Biochemist: The target is the putative acetyltransferase EpsM from Paenibacillaceae: MTEKVQWLIIIGSGGHGKVAADAAVASGRYRVAAFADDKYESDRIKGGILHAPLASIQSLLNQIEDARVVVAVGTNSIRMQIVKRLNLPEEKYATIIHPKAVISPSAKIGHGSVIFAGAVLNADAVIGQHAIVNSNAVVEHDCVIGDFVHISPAVAMAGGVHIEMGAHIGIGACLIPGVSVGAWSTLGAGAVAIRDVPADCTAVGVPASHIRAKNGLVPSVHLKLAGG

The starting minibinder is: SEDERFARIFRQNLPIFITFLERLLPKVRELGSPDIAAFYREAMRLFKEAHANPQEWSLEQLRGLDDMAEEFVDRVREALR

Predicted starting complex, target first:
Amino acid sequence: MTEKVQWLIIIGSGGHGKVAADAAVASGRYRVAAFADDKYESDRIKGGILHAPLASIQSLLNQIEDARVVVAVGTNSIRMQIVKRLNLPEEKYATIIHPKAVISPSAKIGHGSVIFAGAVLNADAVIGQHAIVNSNAVVEHDCVIGDFVHISPAVAMAGGVHIEMGAHIGIGACLIPGVSVGAWSTLGAGAVAIRDVPADCTAVGVPASHIRAKNGLVPSVHLKLAGG
Amino acid sequence: SEDERFARIFRQNLPIFITFLERLLPKVRELGSPDIAAFYREAMRLFKEAHANPQEWSLEQLRGLDDMAEEFVDRVREALR
């Protein structure tokens, strides 16, 4: 017997929200009850779907039996702010896994995370809460992905890579084995990380090098190119 | 097609739309407007009728319900100003 399909409230009505909705429906586990976004002034039915401001979410969860929520906002800091403001129990957040993702039985995925089509999570990979593993990204064995991380499309991470909370790994970037990317850092599109990226930094290029501290307060890393 | 997707989703979501209308009842009562109350009762009746027999409602009728719900919200918002 298949489990009953659950109602899903999707927070975020932009492009990422549409992709999350498609993945949720394709999984066979969810039906979309509503899109929620603070750009909506009030609840209304439009185009066959309920649209609501974020203020309505608690009421909707109380009235729609067994409903779940996903925060489908691509910007990591904004996604974290929304989760904190909602203050919902962890079990109210959906974990969305596209049926074309390939996921090892030993991989673990936190509440509220979304895993898109073509993504690969290999043995003992750990994905935190409210993370995004986007289309065709490869998370090799023993990688650890923190909460609110965004792994952009087509990223390739070798074994044992650590991506700390809130980091954004840009489209098509590659990381060699054992590299860490610090919290709230950005690895630029197409970059190749061959050494650790400190927290609160942006690193770009092949090989990736730190181009700017986000707050000017990064305490630890000289910007230099790796020699080998 | 787009029309087939709209109709399928609308029919699927009729219970959600009924829940939405039920959430508006306290505001309808607070307003005390006979016109808005009559509109609310008719909308609820039609949405419940569609939910009972969703495949008997044509695309045009479902779009009519969609428009009706949108107009109802507009009337409630206007009355609350």

Structural biologist: All the structures and binding effects we discuss are computed predictions, not measurements.

Biochemist: Does changing the binder's phenylalanine 20 to isoleucine make it stickier to the target?

Structural biologist: No, it is predicted to be far less sticky. Phe20, on the binder's first helix, rests against the target's Asp43, Ile45 and Leu50. The mutant has no reliable placement on the target, so poorer packing in this setting is only a guess.

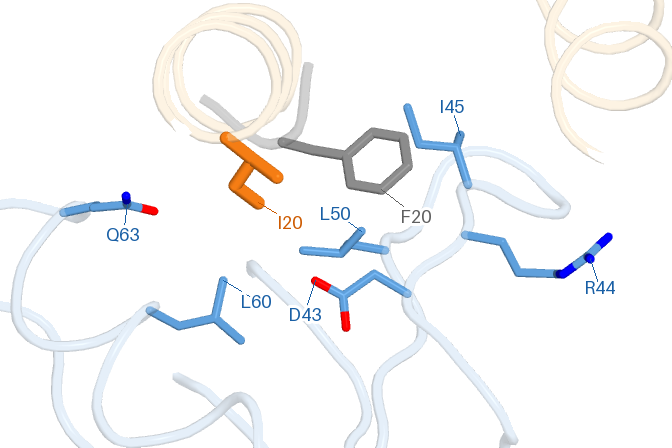
Phenylalanine 20 (gray) to isoleucine (orange), overlaid on the earlier pose, with target residues including Asp43, Ile45 and Leu50 in blue. These views use one predicted model apiece and draw its polar contacts as dashes; the text follows the consensus of the predictions, so the two can differ.

Biochemist: Is phenylalanine 20 to tyrosine an improvement or a regression?

Structural biologist: Neither; predicted binding is on par. The ring keeps its neighbours and adds a hydrogen bond to target Asp43, while binder Asp66 gains one to the backbone of target Gly48. These bonds may only repay the cost of shedding water. Phe20 stays.

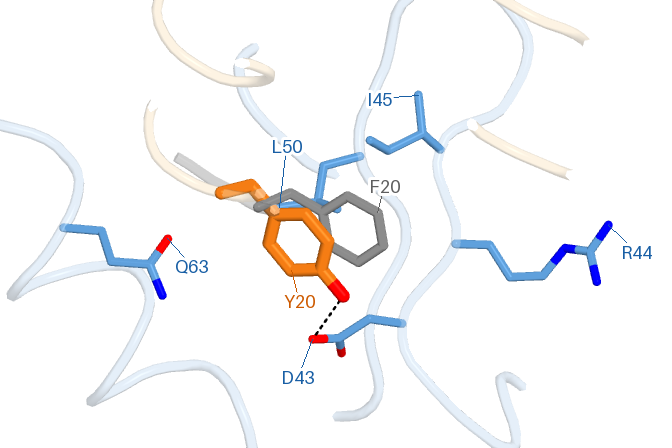
Phenylalanine 20 to tyrosine, beside target Asp43, Ile45 and Leu50.

Biochemist: Is the target bound less tightly after isoleucine 16 to leucine?

Structural biologist: No, about equally tightly in the prediction. Ile16, on the first helix, touches target Trp7, Ala33, Leu50 and Ile64. Leucine loses Leu50, but binder Phe17 picks it up, and Asp66 again bonds to target Gly48. This greasy patch seems to accept either shape, and Ile16 remains.

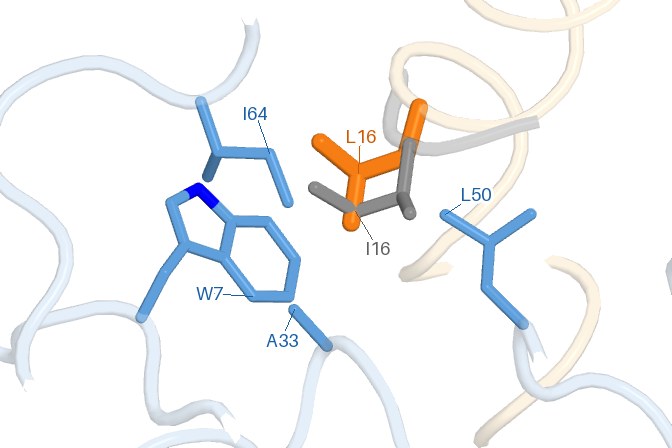
Isoleucine 16 to leucine, among target Trp7, Ala33, Leu50 and Ile64.

Biochemist: Does asparagine 13 to tyrosine compromise binding?

Structural biologist: Yes, the predicted loss is large. Asn13, also on the first helix, lies against target Trp7 and hydrogen-bonds to the backbone of Val32. No dependable complex emerges with tyrosine, whose ring is probably too bulky to stand in for a small amide.

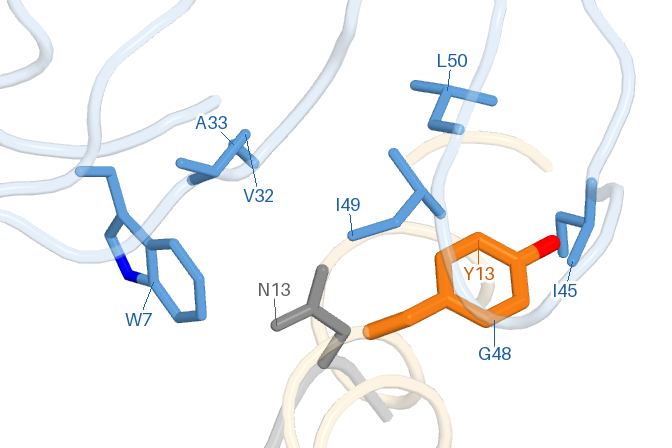
Asparagine 13 to tyrosine, overlaid on the earlier pose near target Trp7, Val32 and Gly48.

Biochemist: Is asparagine 13 to phenylalanine favourable or unfavourable?

Structural biologist: Strongly unfavourable for computed binding, and again the binder's position is uncertain. Phenylalanine could in principle stack on target Trp7, but its side chain has no polar group to replace the bond to Val32.

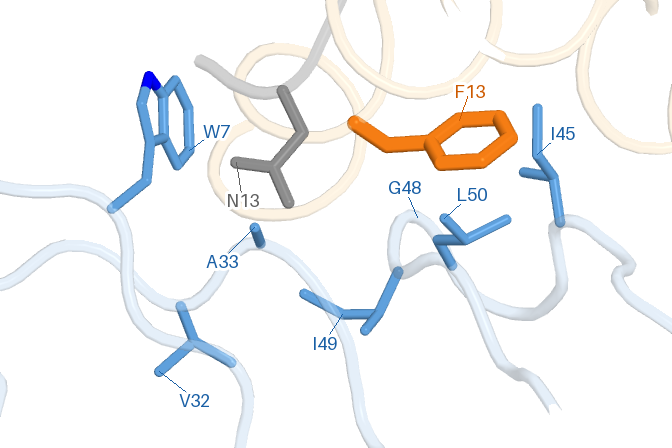
Asparagine 13 to phenylalanine, overlaid on the earlier pose near target Trp7, Val32 and Gly48.

Biochemist: If we swap glutamate 70 to asparagine, does the binder hold on any differently?

Structural biologist: Yes, it is predicted to hold on better. Glu70, on the third helix, forms salt bridges with target Arg44 and Lys46. Asparagine instead sits against target Ile45 and hydrogen-bonds to its backbone. Binder Ile9 gains contact with target Gly48, although Asp66 lets go of target Lys46 and Gly47, and Ala69 leaves target Ile45. A short amide gripping the strand's backbone may be worth more than flexible charge pairs. This mutant becomes the working design.

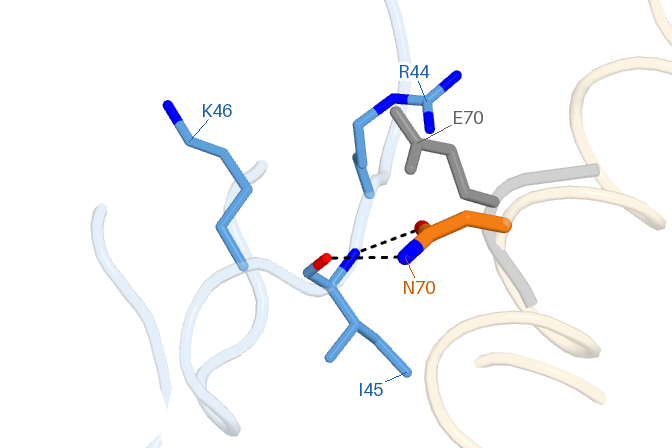
Glutamate 70 to asparagine, beside target Arg44, Ile45 and Lys46.

Biochemist: Does asparagine 70 to isoleucine make that design stickier?

Structural biologist: No, the prediction is far less sticky, with no trustworthy bound arrangement. Isoleucine's side chain cannot hydrogen-bond to the backbone of target Ile45, which suggests that hydrophobic contact alone is insufficient here.

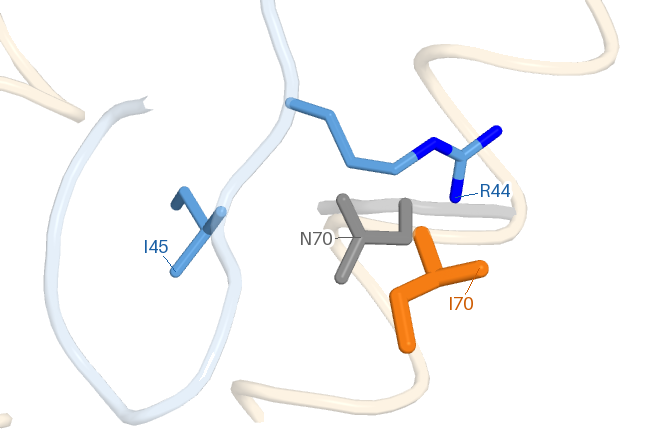
Asparagine 70 to isoleucine, overlaid on the earlier pose beside target Arg44 and Ile45.

Biochemist: Is phenylalanine 17 to tryptophan an improvement or a regression over the working design?

Structural biologist: A large predicted regression. Phe17, on the first helix, covers target Ile45, Gly48 and Ile49. The mutant cannot be placed with confidence; plausibly the larger double ring overfills a space close to the target's backbone.

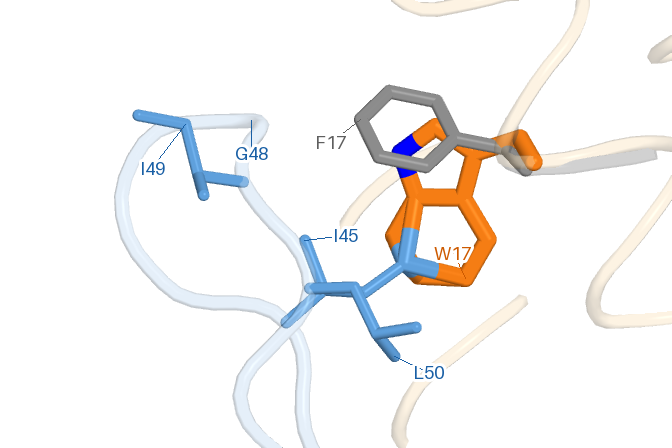
Phenylalanine 17 to tryptophan, with target Ile45, Gly48, Ile49 and Leu50.

Biochemist: With Asn70 in place, is the target bound less tightly after asparagine 13 to tyrosine?

Structural biologist: Yes, far less tightly, as modelled. Asn13 now bonds to the backbones of both target Val32 and Gly48 while touching Trp7. Tyrosine again gives no convincing complex, presumably because it cannot bridge those backbone groups.

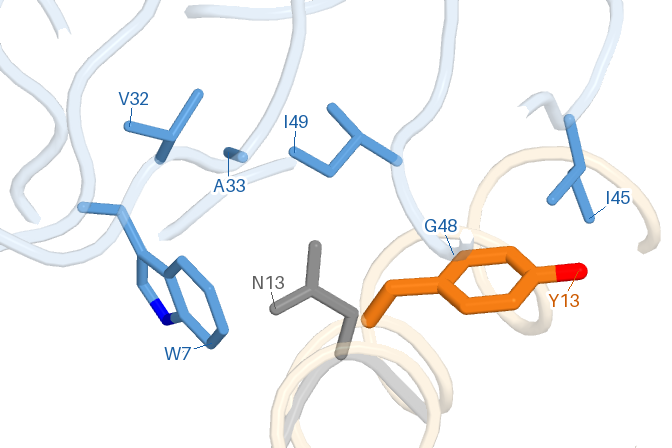
Asparagine 13 to tyrosine, overlaid on the working design's pose near target Trp7, Val32 and Gly48.

Biochemist: Does asparagine 13 to histidine compromise binding?

Structural biologist: Yes, it is expected to compromise it severely, and the bound geometry is unresolved. Histidine can donate and accept hydrogen bonds, so polarity alone seems insufficient. Reaching target Val32 and Gly48 probably depends on the amide's size and shape.

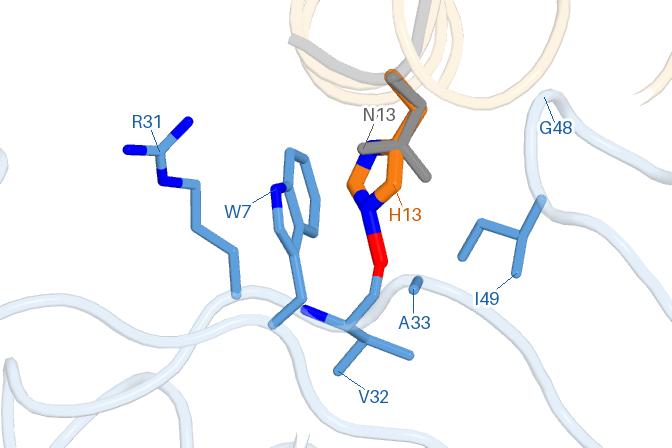
Asparagine 13 to histidine, near target Trp7, Arg31, Val32 and Gly48.

Biochemist: Tell me whether aspartate 66 to glutamine is favourable or unfavourable.

Structural biologist: Strongly favourable, by prediction. In the working design, Asp66 on the third helix only grazes target Ile45. Glutamine settles against it and hydrogen-bonds to the backbone of the target's loop at Gly47 and Gly48. It is longer, uncharged and able to donate hydrogen bonds, which likely suits glycine's accessible backbone. Binder Phe20 loses contact with target Ile45, and binder Arg23 its bond to target Ser56, but Gln66 joins Asn70 in the working design.

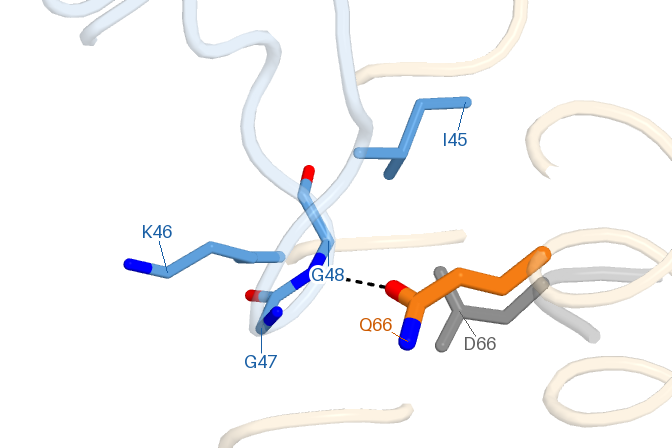
Aspartate 66 to glutamine, beside target Ile45, Lys46, Gly47 and Gly48.

Biochemist: If we swap phenylalanine 72 to leucine, does the hold change?

Structural biologist: Not really; the modelled hold is much as before. Neither residue at this third-helix position makes lasting contact with the target, which may be why. Phe72 is kept.

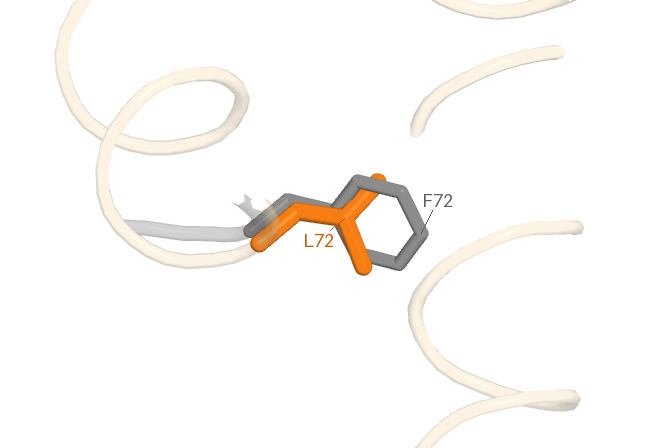
Phenylalanine 72 to leucine, with no target residue near enough to draw.

Biochemist: Does threonine 19 to lysine make the binder stickier?

Structural biologist: No, it is computed to be about equally sticky. Thr19, on the first helix, leans on target Gln63, and lysine adds hydrogen bonds to that residue. Binder Arg77 gains a salt bridge with target Glu41, while Arg23 loses its bond to target Ser59. The changes may offset each other, and Thr19 stays.

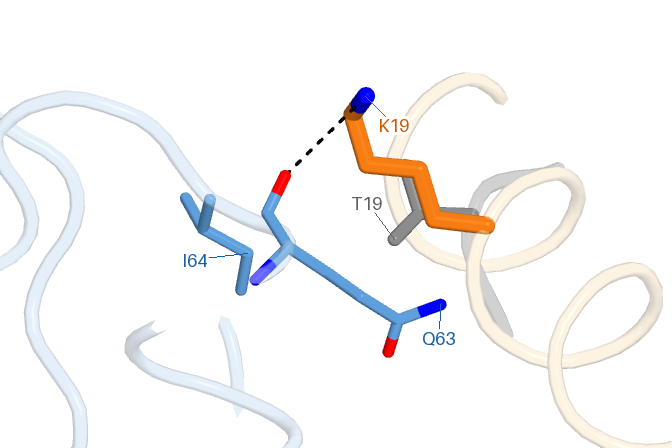
Threonine 19 to lysine, beside target Gln63 and Ile64.

Biochemist: On the present working design, is phenylalanine 20 to isoleucine an improvement or a regression?

Structural biologist: Neither; it is predicted to perform on par, so it is not adopted. Phe20 now touches target Asp43 and Leu50, and isoleucine keeps only Leu50. Binder Asn70 gains packing against target Ile45, while Phe17 loses target Ile49. The same replacement is very costly in the starting design, so perhaps Asn70 and Gln66 together reduce dependence on this ring.

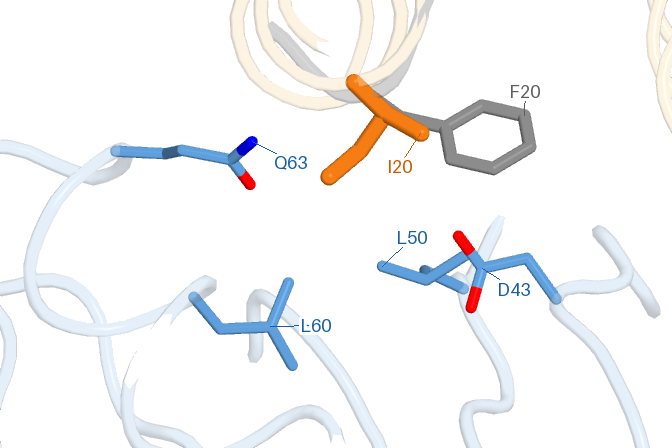
Phenylalanine 20 to isoleucine, with target Asp43, Leu50, Leu60 and Gln63.

Biochemist: Is the target bound less tightly after phenylalanine 20 to methionine?

Structural biologist: No, more tightly, according to the prediction. Methionine keeps target Asp43 and Leu50 and recovers Ile45, possibly because its flexible chain follows the surface better than a rigid ring. Binder Arg23 also regains its bond to target Ser56, and Arg77 its salt bridge with target Glu41. Met20 is carried forward.

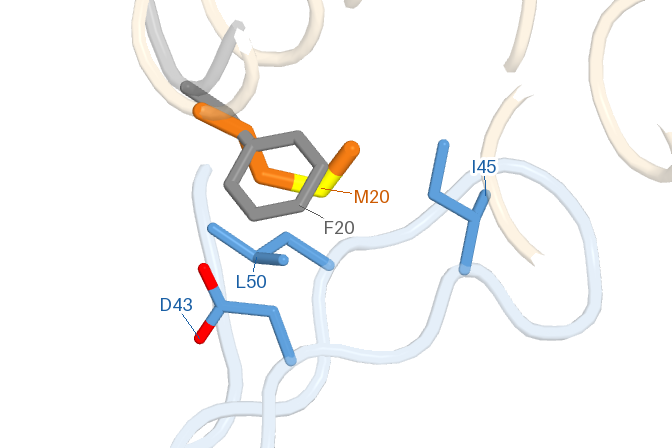
Phenylalanine 20 to methionine, beside target Asp43, Ile45 and Leu50.

Biochemist: Does phenylalanine 6 to isoleucine compromise binding?

Structural biologist: Yes, predicted binding is weaker. Phe6, early in the first helix, lies across target Gly47 and Gly48, whereas isoleucine reaches only Gly47. A flat ring probably covers this glycine loop better than a branched chain, and Phe6 remains.

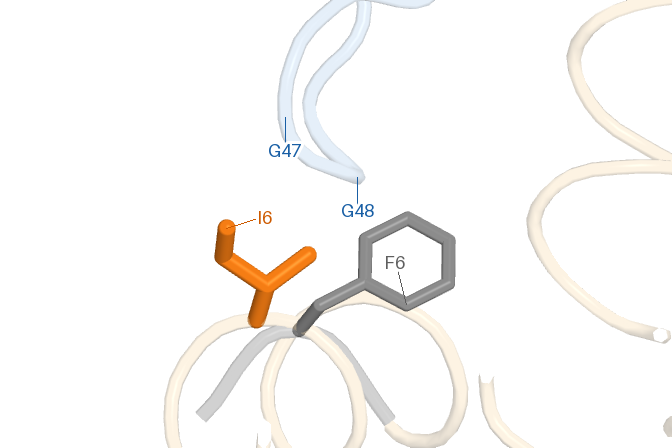
Phenylalanine 6 to isoleucine, beside target Gly47 and Gly48.

Biochemist: Which design ranks highest overall?

Structural biologist: The one combining glutamate 70 to asparagine, aspartate 66 to glutamine and phenylalanine 20 to methionine. It is predicted to bind far better than the start, with a confidently modelled interface: SEDERFARIFRQNLPIFITMLERLLPKVRELGSPDIAAFYREAMRLFKEAHANPQEWSLEQLRGLQDMANEFVDRVREALR

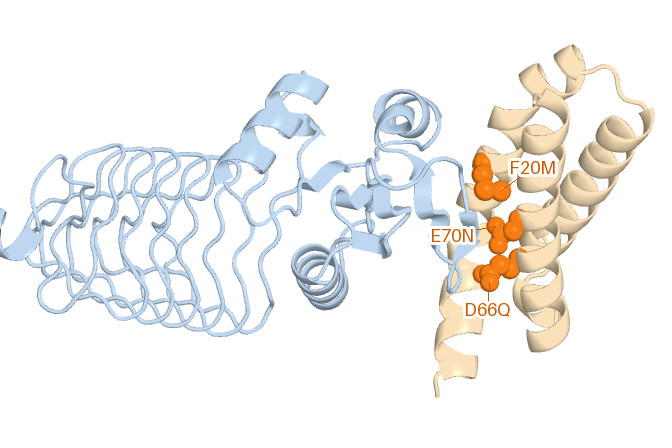
The whole final complex, with the target pale blue, the binder pale orange, and binder Met20, Gln66 and Asn70 as orange spheres.

Biochemist: What does this target want from a binder?

Structural biologist: The predictions favour neutral amides that reach the target's backbone: in the final design, binder Asn13 bonds to Val32 and Gly48, Gln66 to Gly48, and Asn70 to Ile45. They also favour well-fitted hydrophobic side chains along the first helix. Phe6 and Phe17 cover the target's glycine loop and its flanks, isoleucine or leucine at 16 meets the patch around target Trp7, and Met20 spans target Asp43, Ile45 and Leu50. Binder Arg23, Asp74 and Arg77 pair with target Asp43, Arg44 and Glu41, respectively, though no mutant tests them directly.

The predictions argue against rings at binder position 13, tryptophan at 17, and isoleucine at 6 or 70, while isoleucine at 20 is tolerated only in the design carrying Gln66 and Asn70. Extra hydrogen bonds from Lys19 or Tyr20 bring no clear predicted gain, so where a bond forms appears to matter more than simply adding one.